Student: Which surface of the target does the binder cover?

Tutor: The target is Cas1, a bacterial CRISPR-associated endonuclease. The binder, a nanobody, covers its N-terminus and neighbouring strands and loops. All structures and outcomes here are a model's predictions, unverified by experiment.

Student: The target sequence is MQLIDPKKFGLSSRTIIGKLSQNHFVIIKDRKSRIIMKDGNQILEQINLLHDNKQNIVISLATNAPVCSKATAFLMERGIDILSLEKH

The starting binder is QVQLVESGGGLVQAGGSLRLSCAASGITSSIIEDGWYRQAPGKERELVAGILTSLGLTYYADSVKGRFTISRDNAKNTVYLQMNSLKPEDTAVYYCAALDKADDDTDYWGQGTQVTVSS

Numbering runs sequentially along each chain, with no antibody scheme. Is it good or bad for binding to give the binder isoleucine in place of Leu57 and glutamine in place of Leu99?

Tutor: Bad, by prediction. Leu57 in CDR2 rests against the target's Leu85 and Lys87, and Leu99 in CDR3 against its Leu20 and Ser21. Reshaping both hydrophobic contacts may loosen the fit, but the variant has no reliable placement to show how.

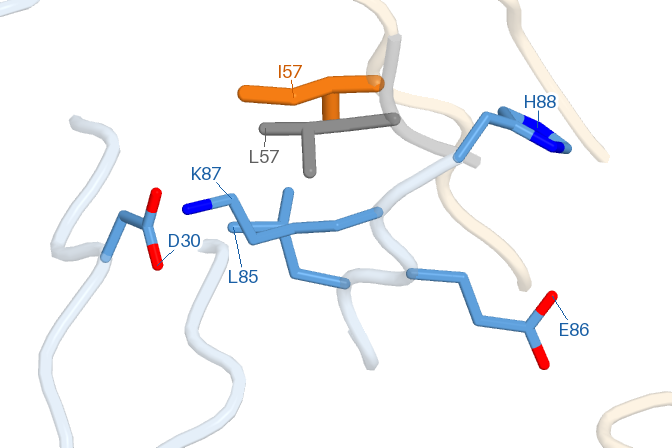
Isoleucine in place of Leu57 near the target's Leu85 and Lys87, with the old side chain gray, the new orange and target residues blue. These views use one predicted model apiece and draw its polar contacts as dashes; the discussion ignores those that don't recur across predictions.

Student: How would you classify isoleucine in place of Leu57 with proline in place of Asp104?

Tutor: Strongly affinity-reducing, in the model. Asp104 in CDR3 makes a salt bridge and a backbone hydrogen bond to the target's Lys19. Proline lacks the charge and constrains the loop, which may matter, though the new contacts are uncertain.

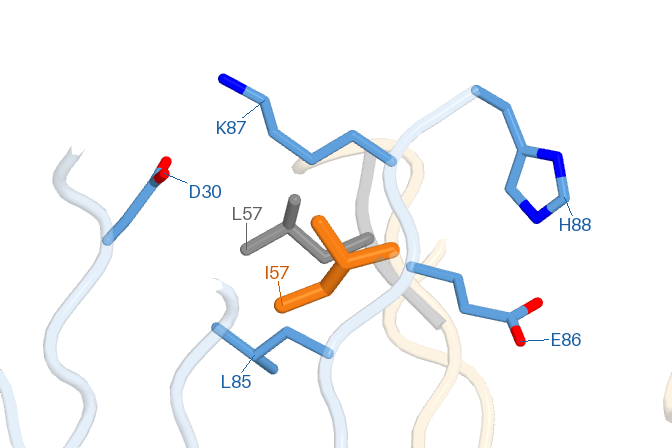
Isoleucine in place of Leu57, with the target's Leu85 to His88.

Student: Is tyrosine in place of Leu52, with glutamate in place of Asp104, likely to hurt the interaction?

Tutor: Yes, it likely hurts a lot. Leu52 in CDR2 lies against the target's Met1 and Leu3, where a ring could be too bulky. Glutamate keeps the charge but reaches farther. No dependable pose emerges to separate these effects.

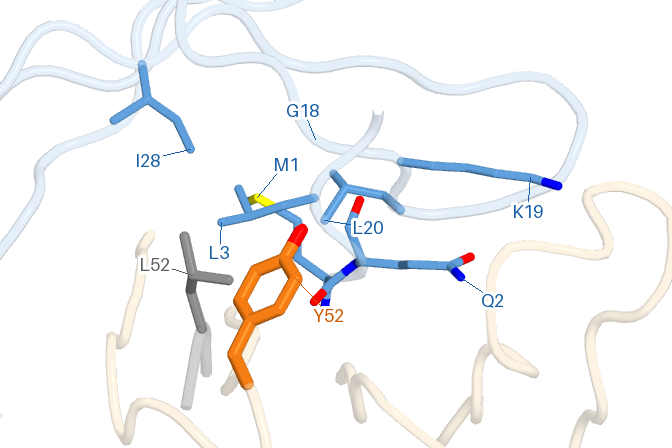
Tyrosine in place of Leu52, overlaid on the earlier pose, near the target's Met1 and Leu3.

Student: Is binding diminished with tryptophan in place of both Asp34 and Tyr59?

Tutor: Yes, predicted binding is greatly diminished. Asp34 in CDR1 hydrogen-bonds to the backbone of the target's Met1, and Tyr59 in CDR2 touches Met1 and Leu20. Two large rings might crowd that terminus, although the model cannot settle on an arrangement.

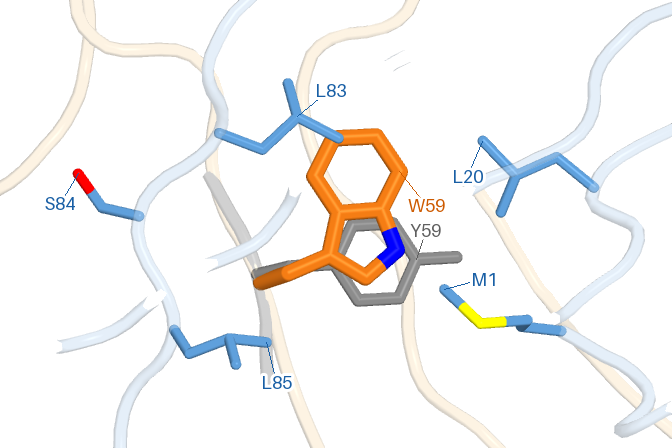
Tryptophan in place of Tyr59, overlaid on the earlier pose, near the target's Met1 and Leu20.

Student: What happens with proline in place of Leu52 and threonine in place of Asp105?

Tutor: Binding probably deteriorates. Proline may lose leucine's reach toward the target's Met1 and Leu3. Asp105 in CDR3 bonds to the target's Gln22 through its backbone, which threonine could also do, but the docking is too uncertain to tell.

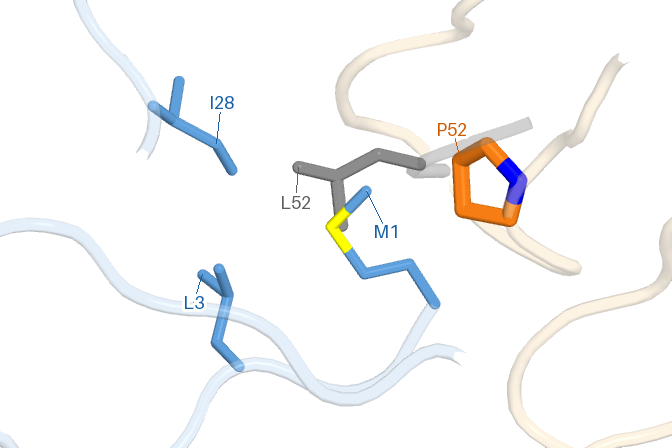
Proline in place of Leu52, overlaid on the earlier pose, near the target's Met1 and Leu3.

Student: Good or bad: tyrosine in place of both Ser54 and Asp104?

Tutor: Very bad, according to the prediction. Ser54 in CDR2 only grazes the target's Leu3, and tyrosine at 104 cannot form a salt bridge with the target's Lys19. Either added bulk or lost charge could contribute, as the binder finds no convincing position.

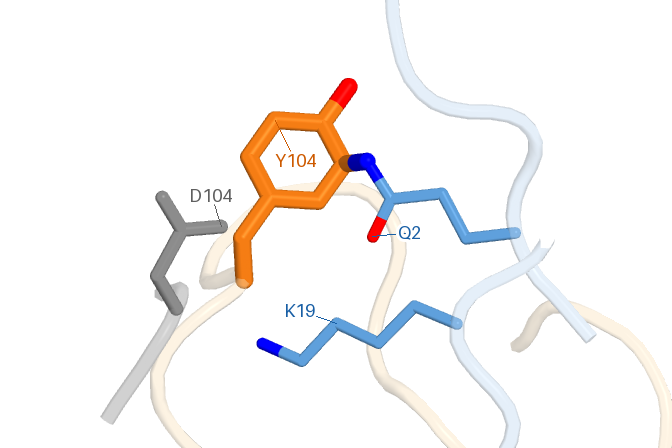
Tyrosine in place of Asp104, with the target's Gln2 and Lys19.

Student: Where do threonine in place of Asp34 and methionine in place of Leu99 fall?

Tutor: They are predicted to reduce affinity sharply. Threonine may not reproduce aspartate's bond to the target's Met1, and methionine is more flexible than the leucine beside the target's Leu20. Without a trustworthy complex, these remain guesses.

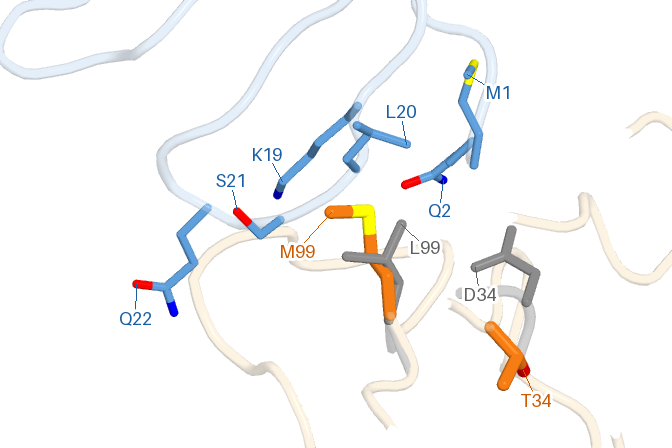
Methionine in place of Leu99 and threonine in place of Asp34, overlaid on the earlier pose, near the target's Met1, Leu20 and Ser21.

Student: Would tyrosine in place of Leu52 and glutamate in place of Asp107 harm the interaction?

Tutor: Yes, probably severely. Asp107 in CDR3 touches the target's Ser21 and Gln22 and hydrogen-bonds to the Gln22 backbone, which a longer side chain might overshoot. The pose is unresolved. Both designs with Tyr52 fare poorly, but neither isolates it.

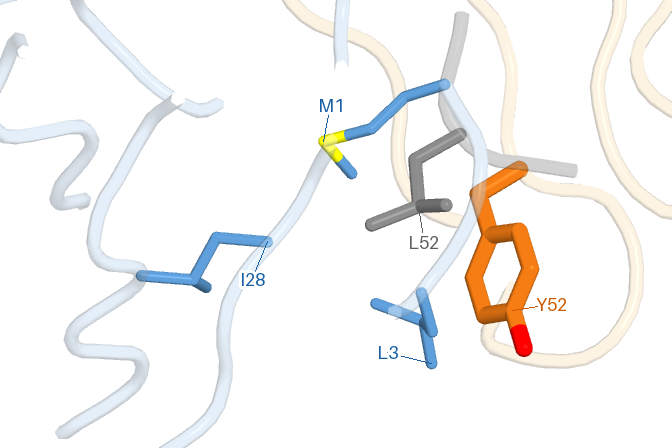
Tyrosine in place of Leu52, with the target's Met1, Leu3 and Ile28.

Student: Does binding weaken with tryptophan in place of Gly56 and lysine in place of Tyr59?

Tutor: Yes, markedly, in the model. Gly56 in CDR2 pairs its backbone with the target's His88. Tryptophan could disturb that pairing, and lysine would bring charge to the target's nonpolar Met1 and Leu20. No clear binding mode confirms either idea.

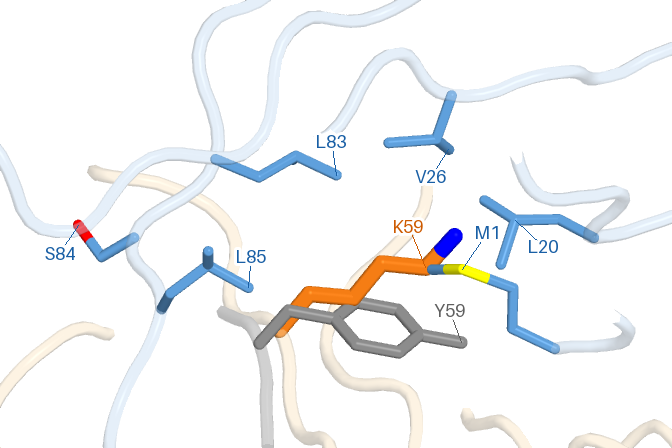
Lysine in place of Tyr59, overlaid on the earlier pose, near the target's Met1, Leu20 and Leu83.

Student: What follows from histidine in place of Tyr59 and valine in place of Thr106?

Tutor: Binding probably falls a long way. Thr106 in CDR3 hardly meets the target's Gln22, so suspicion leans toward putting a smaller, polar ring by the target's Met1 and Leu20. The variant's contacts cannot be assigned.

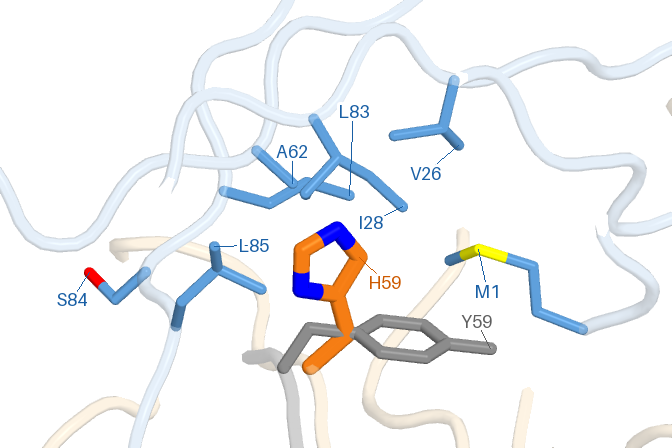
Histidine in place of Tyr59, overlaid on the earlier pose, near the target's Met1, Val26 and Leu83.

Student: Is tyrosine in place of Asp104, with tryptophan in place of Thr106, good or bad?

Tutor: Bad, the model suggests. The charge facing the target's Lys19 disappears, and CDR3 must accommodate two large rings. Where they would sit is unclear.

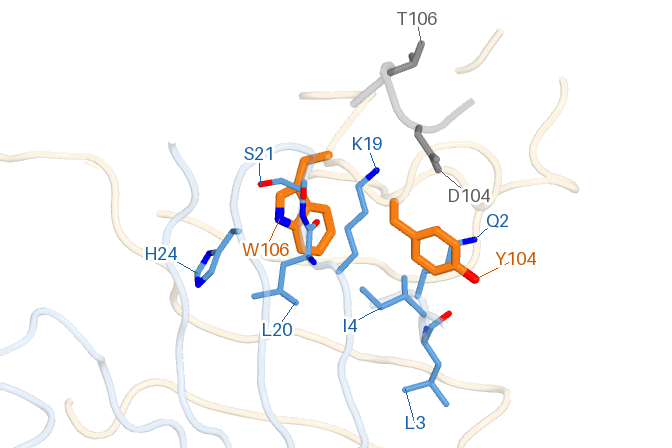
Tyrosine in place of Asp104 and tryptophan in place of Thr106, overlaid on the earlier pose, near the target's Gln2, Lys19 and Ser21.

Student: How would you categorise leucine in place of Asp34 and glutamine in place of Tyr59?

Tutor: As heavily affinity-reducing, by prediction. Leucine's side chain cannot hydrogen-bond to the target's Met1, and glutamine offers a polar tip to nonpolar neighbours. Both are plausible costs, though the placement is again unreliable.

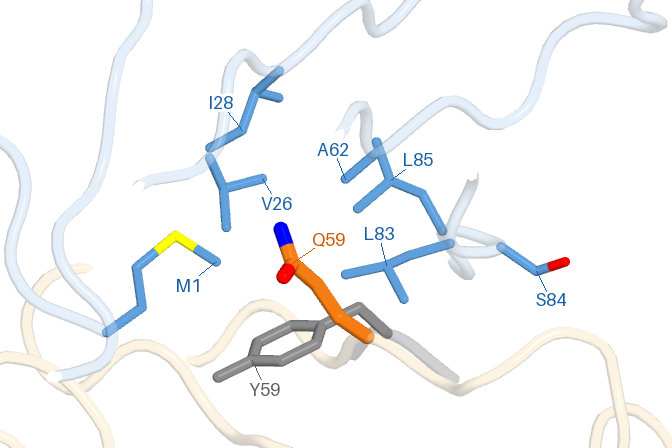
Glutamine in place of Tyr59, overlaid on the earlier pose, near the target's Met1, Val26 and Leu83.

Student: Is serine in place of Asp34, with proline in place of Leu99, likely to hurt?

Tutor: No, it should help, and this becomes the best design so far. Ser34 gives up the bond to the target's Met1 and has no steady partner. Pro99 keeps the target's Leu20 and Ser21 and adds Gln22. The binder's Ile32 now touches Met1, and its Asp103 and Thr106 gain backbone bonds to Gln22, while Asp104 loses its backbone bond to Lys19. Proline may reshape CDR3 favourably, but the credit cannot be divided.

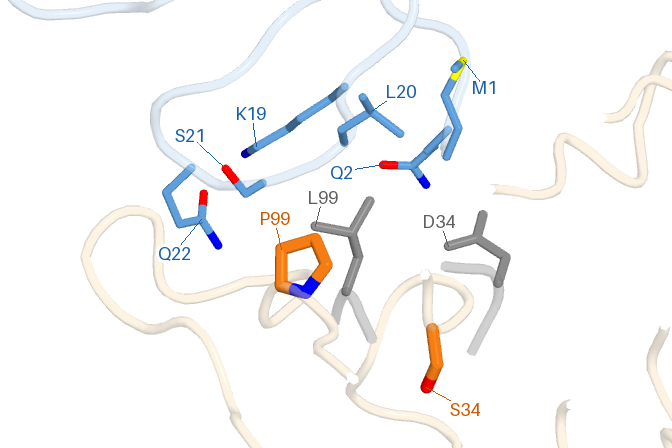
Proline in place of Leu99 and serine in place of Asp34, with the target's Met1 and Lys19 to Gln22.

Student: On that design, is binding diminished by aspartate in place of Leu52 and isoleucine in place of Leu57?

Tutor: No, predicted binding is enhanced, and both changes carry forward. Asp52 lets go of the target's Leu3 but still touches Met1 and hydrogen-bonds to its backbone. Ile57 keeps the target's Leu85 and trades Lys87 for Met1. Together they may hold the terminus better. Ile57 also appears in two poorer designs, so its companions seem to matter.

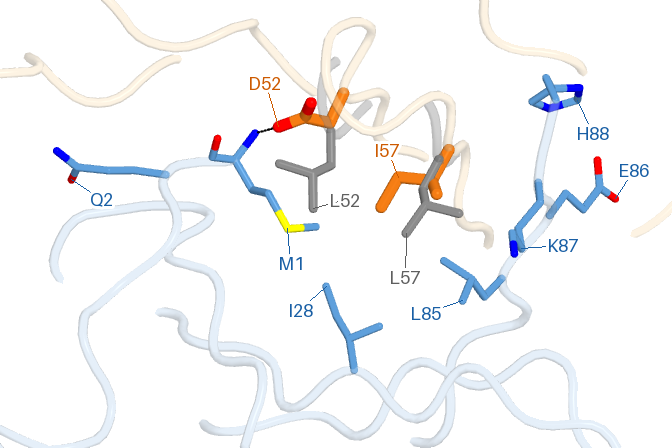
Isoleucine in place of Leu57 and aspartate in place of Leu52, with the target's Met1, Leu85 and Lys87.

Student: What happens on adding methionine in place of Tyr59 and glutamine in place of Pro99?

Tutor: Binding probably improves greatly, making this the best design so far. Met59 keeps the target's Met1 and exchanges Leu20 for Val26, Ala62 and Leu83. A flexible, nonpolar chain plausibly fits that patch better than the rings and polar groups tried there.

Gln99 retains the target's Leu20 and Ser21, and also touches Lys19 and bonds to its backbone. The binder's Glu33 and Ser34 gain hydrogen bonds to the backbones of Met1 and Leu20 respectively, although Asp104 loses its salt bridge. The gain belongs to the pair of changes.

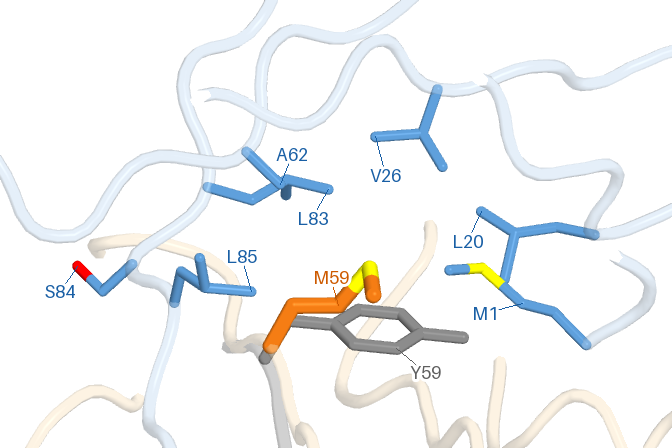
Methionine in place of Tyr59, with the target's Met1, Val26, Ala62 and Leu83.

Student: Good or bad from there: threonine in place of Ser34 and asparagine in place of Asp107?

Tutor: Bad, as modelled, so neither stays. Both keep their contacts, and Thr34 also touches the target's Met1. However, the binder's Glu33 loses its bond to Met1, Ile32 loses Gln2, and Asp52 loses Leu3. Threonine's extra methyl may displace the terminus, outweighing new packing on the target's Leu20 and Ser21, though the lost charge could also count.

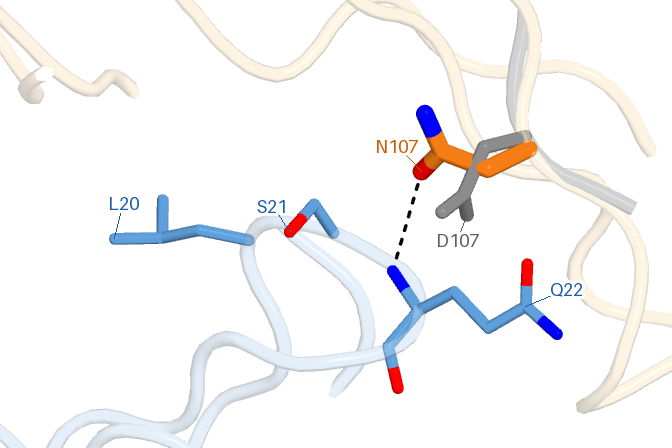
Asparagine in place of Asp107, with the target's Leu20, Ser21 and Gln22.

Student: How do you classify valine in place of Thr58 and leucine in place of Asp107?

Tutor: The expected affinity is much reduced. Val58 in CDR2 keeps the backbone pairing with the target's Glu86 but lacks the hydroxyl that bonds to His88. Leu107 touches only the target's Ser21, losing Gln22 and its hydrogen bond. The binder's Ile32 and Glu33 also release the terminus. New contacts, including a salt bridge from its Asp105 to the target's Lys19, apparently cannot compensate.

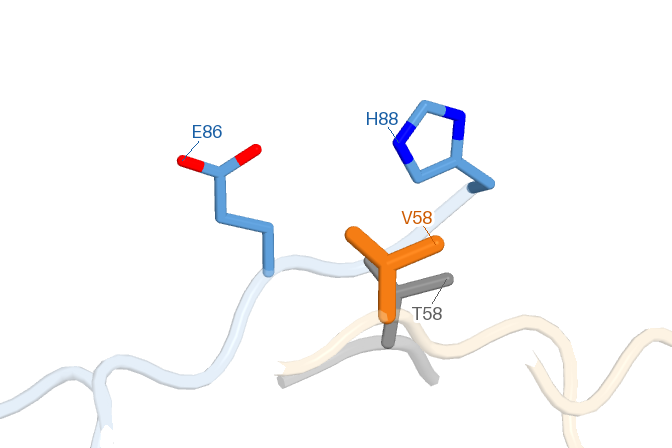
Valine in place of Thr58, with the target's Glu86 and His88.

Student: Would tyrosine in place of Ile32 and aspartate in place of Gly56 hurt the interaction?

Tutor: No, it probably stays about the same, and the changes are not kept. Tyr32 in CDR1 covers the target's Met1 and Gln2 as isoleucine does. Asp56 preserves the backbone bond to the target's His88 and adds some packing there. Both positions seem to have room to spare.

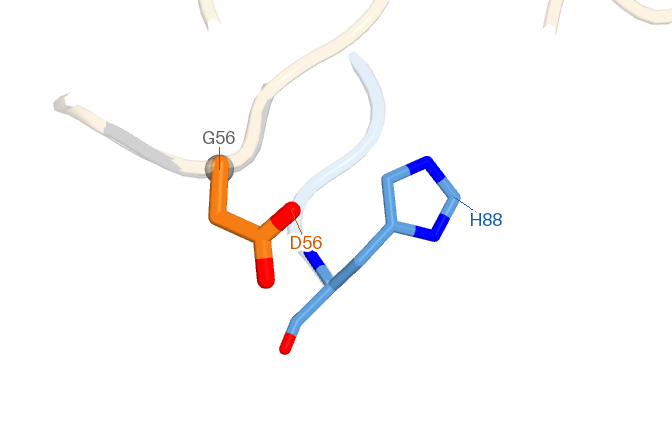
Aspartate in place of Gly56, with the target's His88.

Student: Is binding diminished with leucine in place of both Asp52 and Gln99?

Tutor: No, predicted binding is roughly level, and the best design so far stands. Leu52 touches the target's Met1 and Leu3, as Asp52 does in that design. Leu99 loses the hydrogen bond to the target's Lys19 but adds Gln2, and the binder's Asp104 regains its salt bridge. Its Ile57 loses the target's Ile28 and Lys87, while Met59 picks up Ile28. Restoring both original leucines costs little, which hints that Met59 matters more than Gln99.

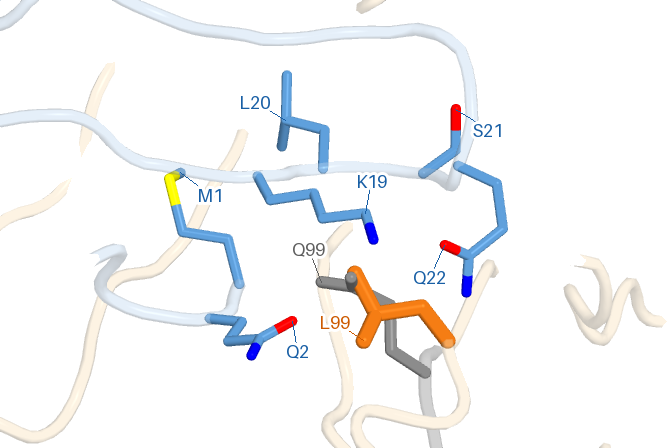
Leucine in place of Gln99, with the target's Gln2, Lys19, Leu20 and Ser21.

Student: Which design is best overall?

Tutor: The one with Ser34, Asp52, Ile57, Met59 and Gln99. It has a confidently modelled interface and is predicted to bind far better than the start.

Its sequence is QVQLVESGGGLVQAGGSLRLSCAASGITSSIIESGWYRQAPGKERELVAGIDTSLGITMYADSVKGRFTISRDNAKNTVYLQMNSLKPEDTAVYYCAAQDKADDDTDYWGQGTQVTVSS

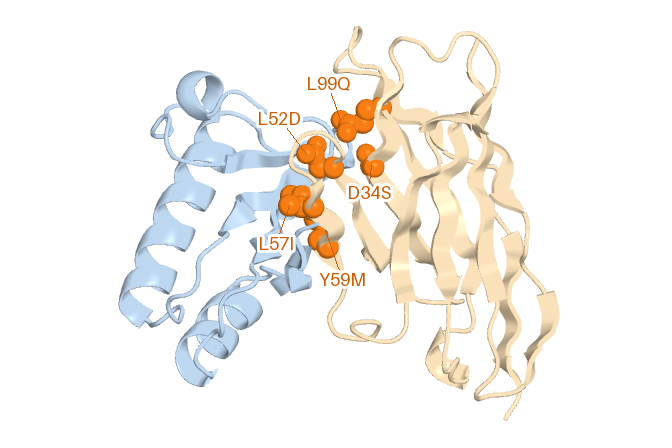
The final complex, with the target pale blue, the binder pale orange and side chains that differ from the start as orange spheres.

Student: What does this target want from a binder?

Tutor: The predictions favor nonpolar packing surrounded by hydrogen bonds to the target's backbone. Methionine at binder position 59 suits the target's Met1, Val26, Ala62 and Leu83, flanked by Ile57 and the framework's Leu47. The binder's 56, 58 and 60 pair their backbones with the target's His88, Glu86 and Ser84, while its 33 and 51 hold Met1.

The favored side chains include a small serine at 34, threonine at 58 for the target's His88, and aspartate at 107 for its Gln22. Positions 32 and 56 allow some variety, and leucines at 52 and 99 serve about as well as aspartate and glutamine.

The predictions discourage tryptophan or polar replacements at 59, larger residues at 34, tyrosine or proline at 52, replacing Asp104, and making 58 and 107 nonpolar. Every change comes paired with another, and many variants lack a reliable pose, so these warnings are tentative for any single position.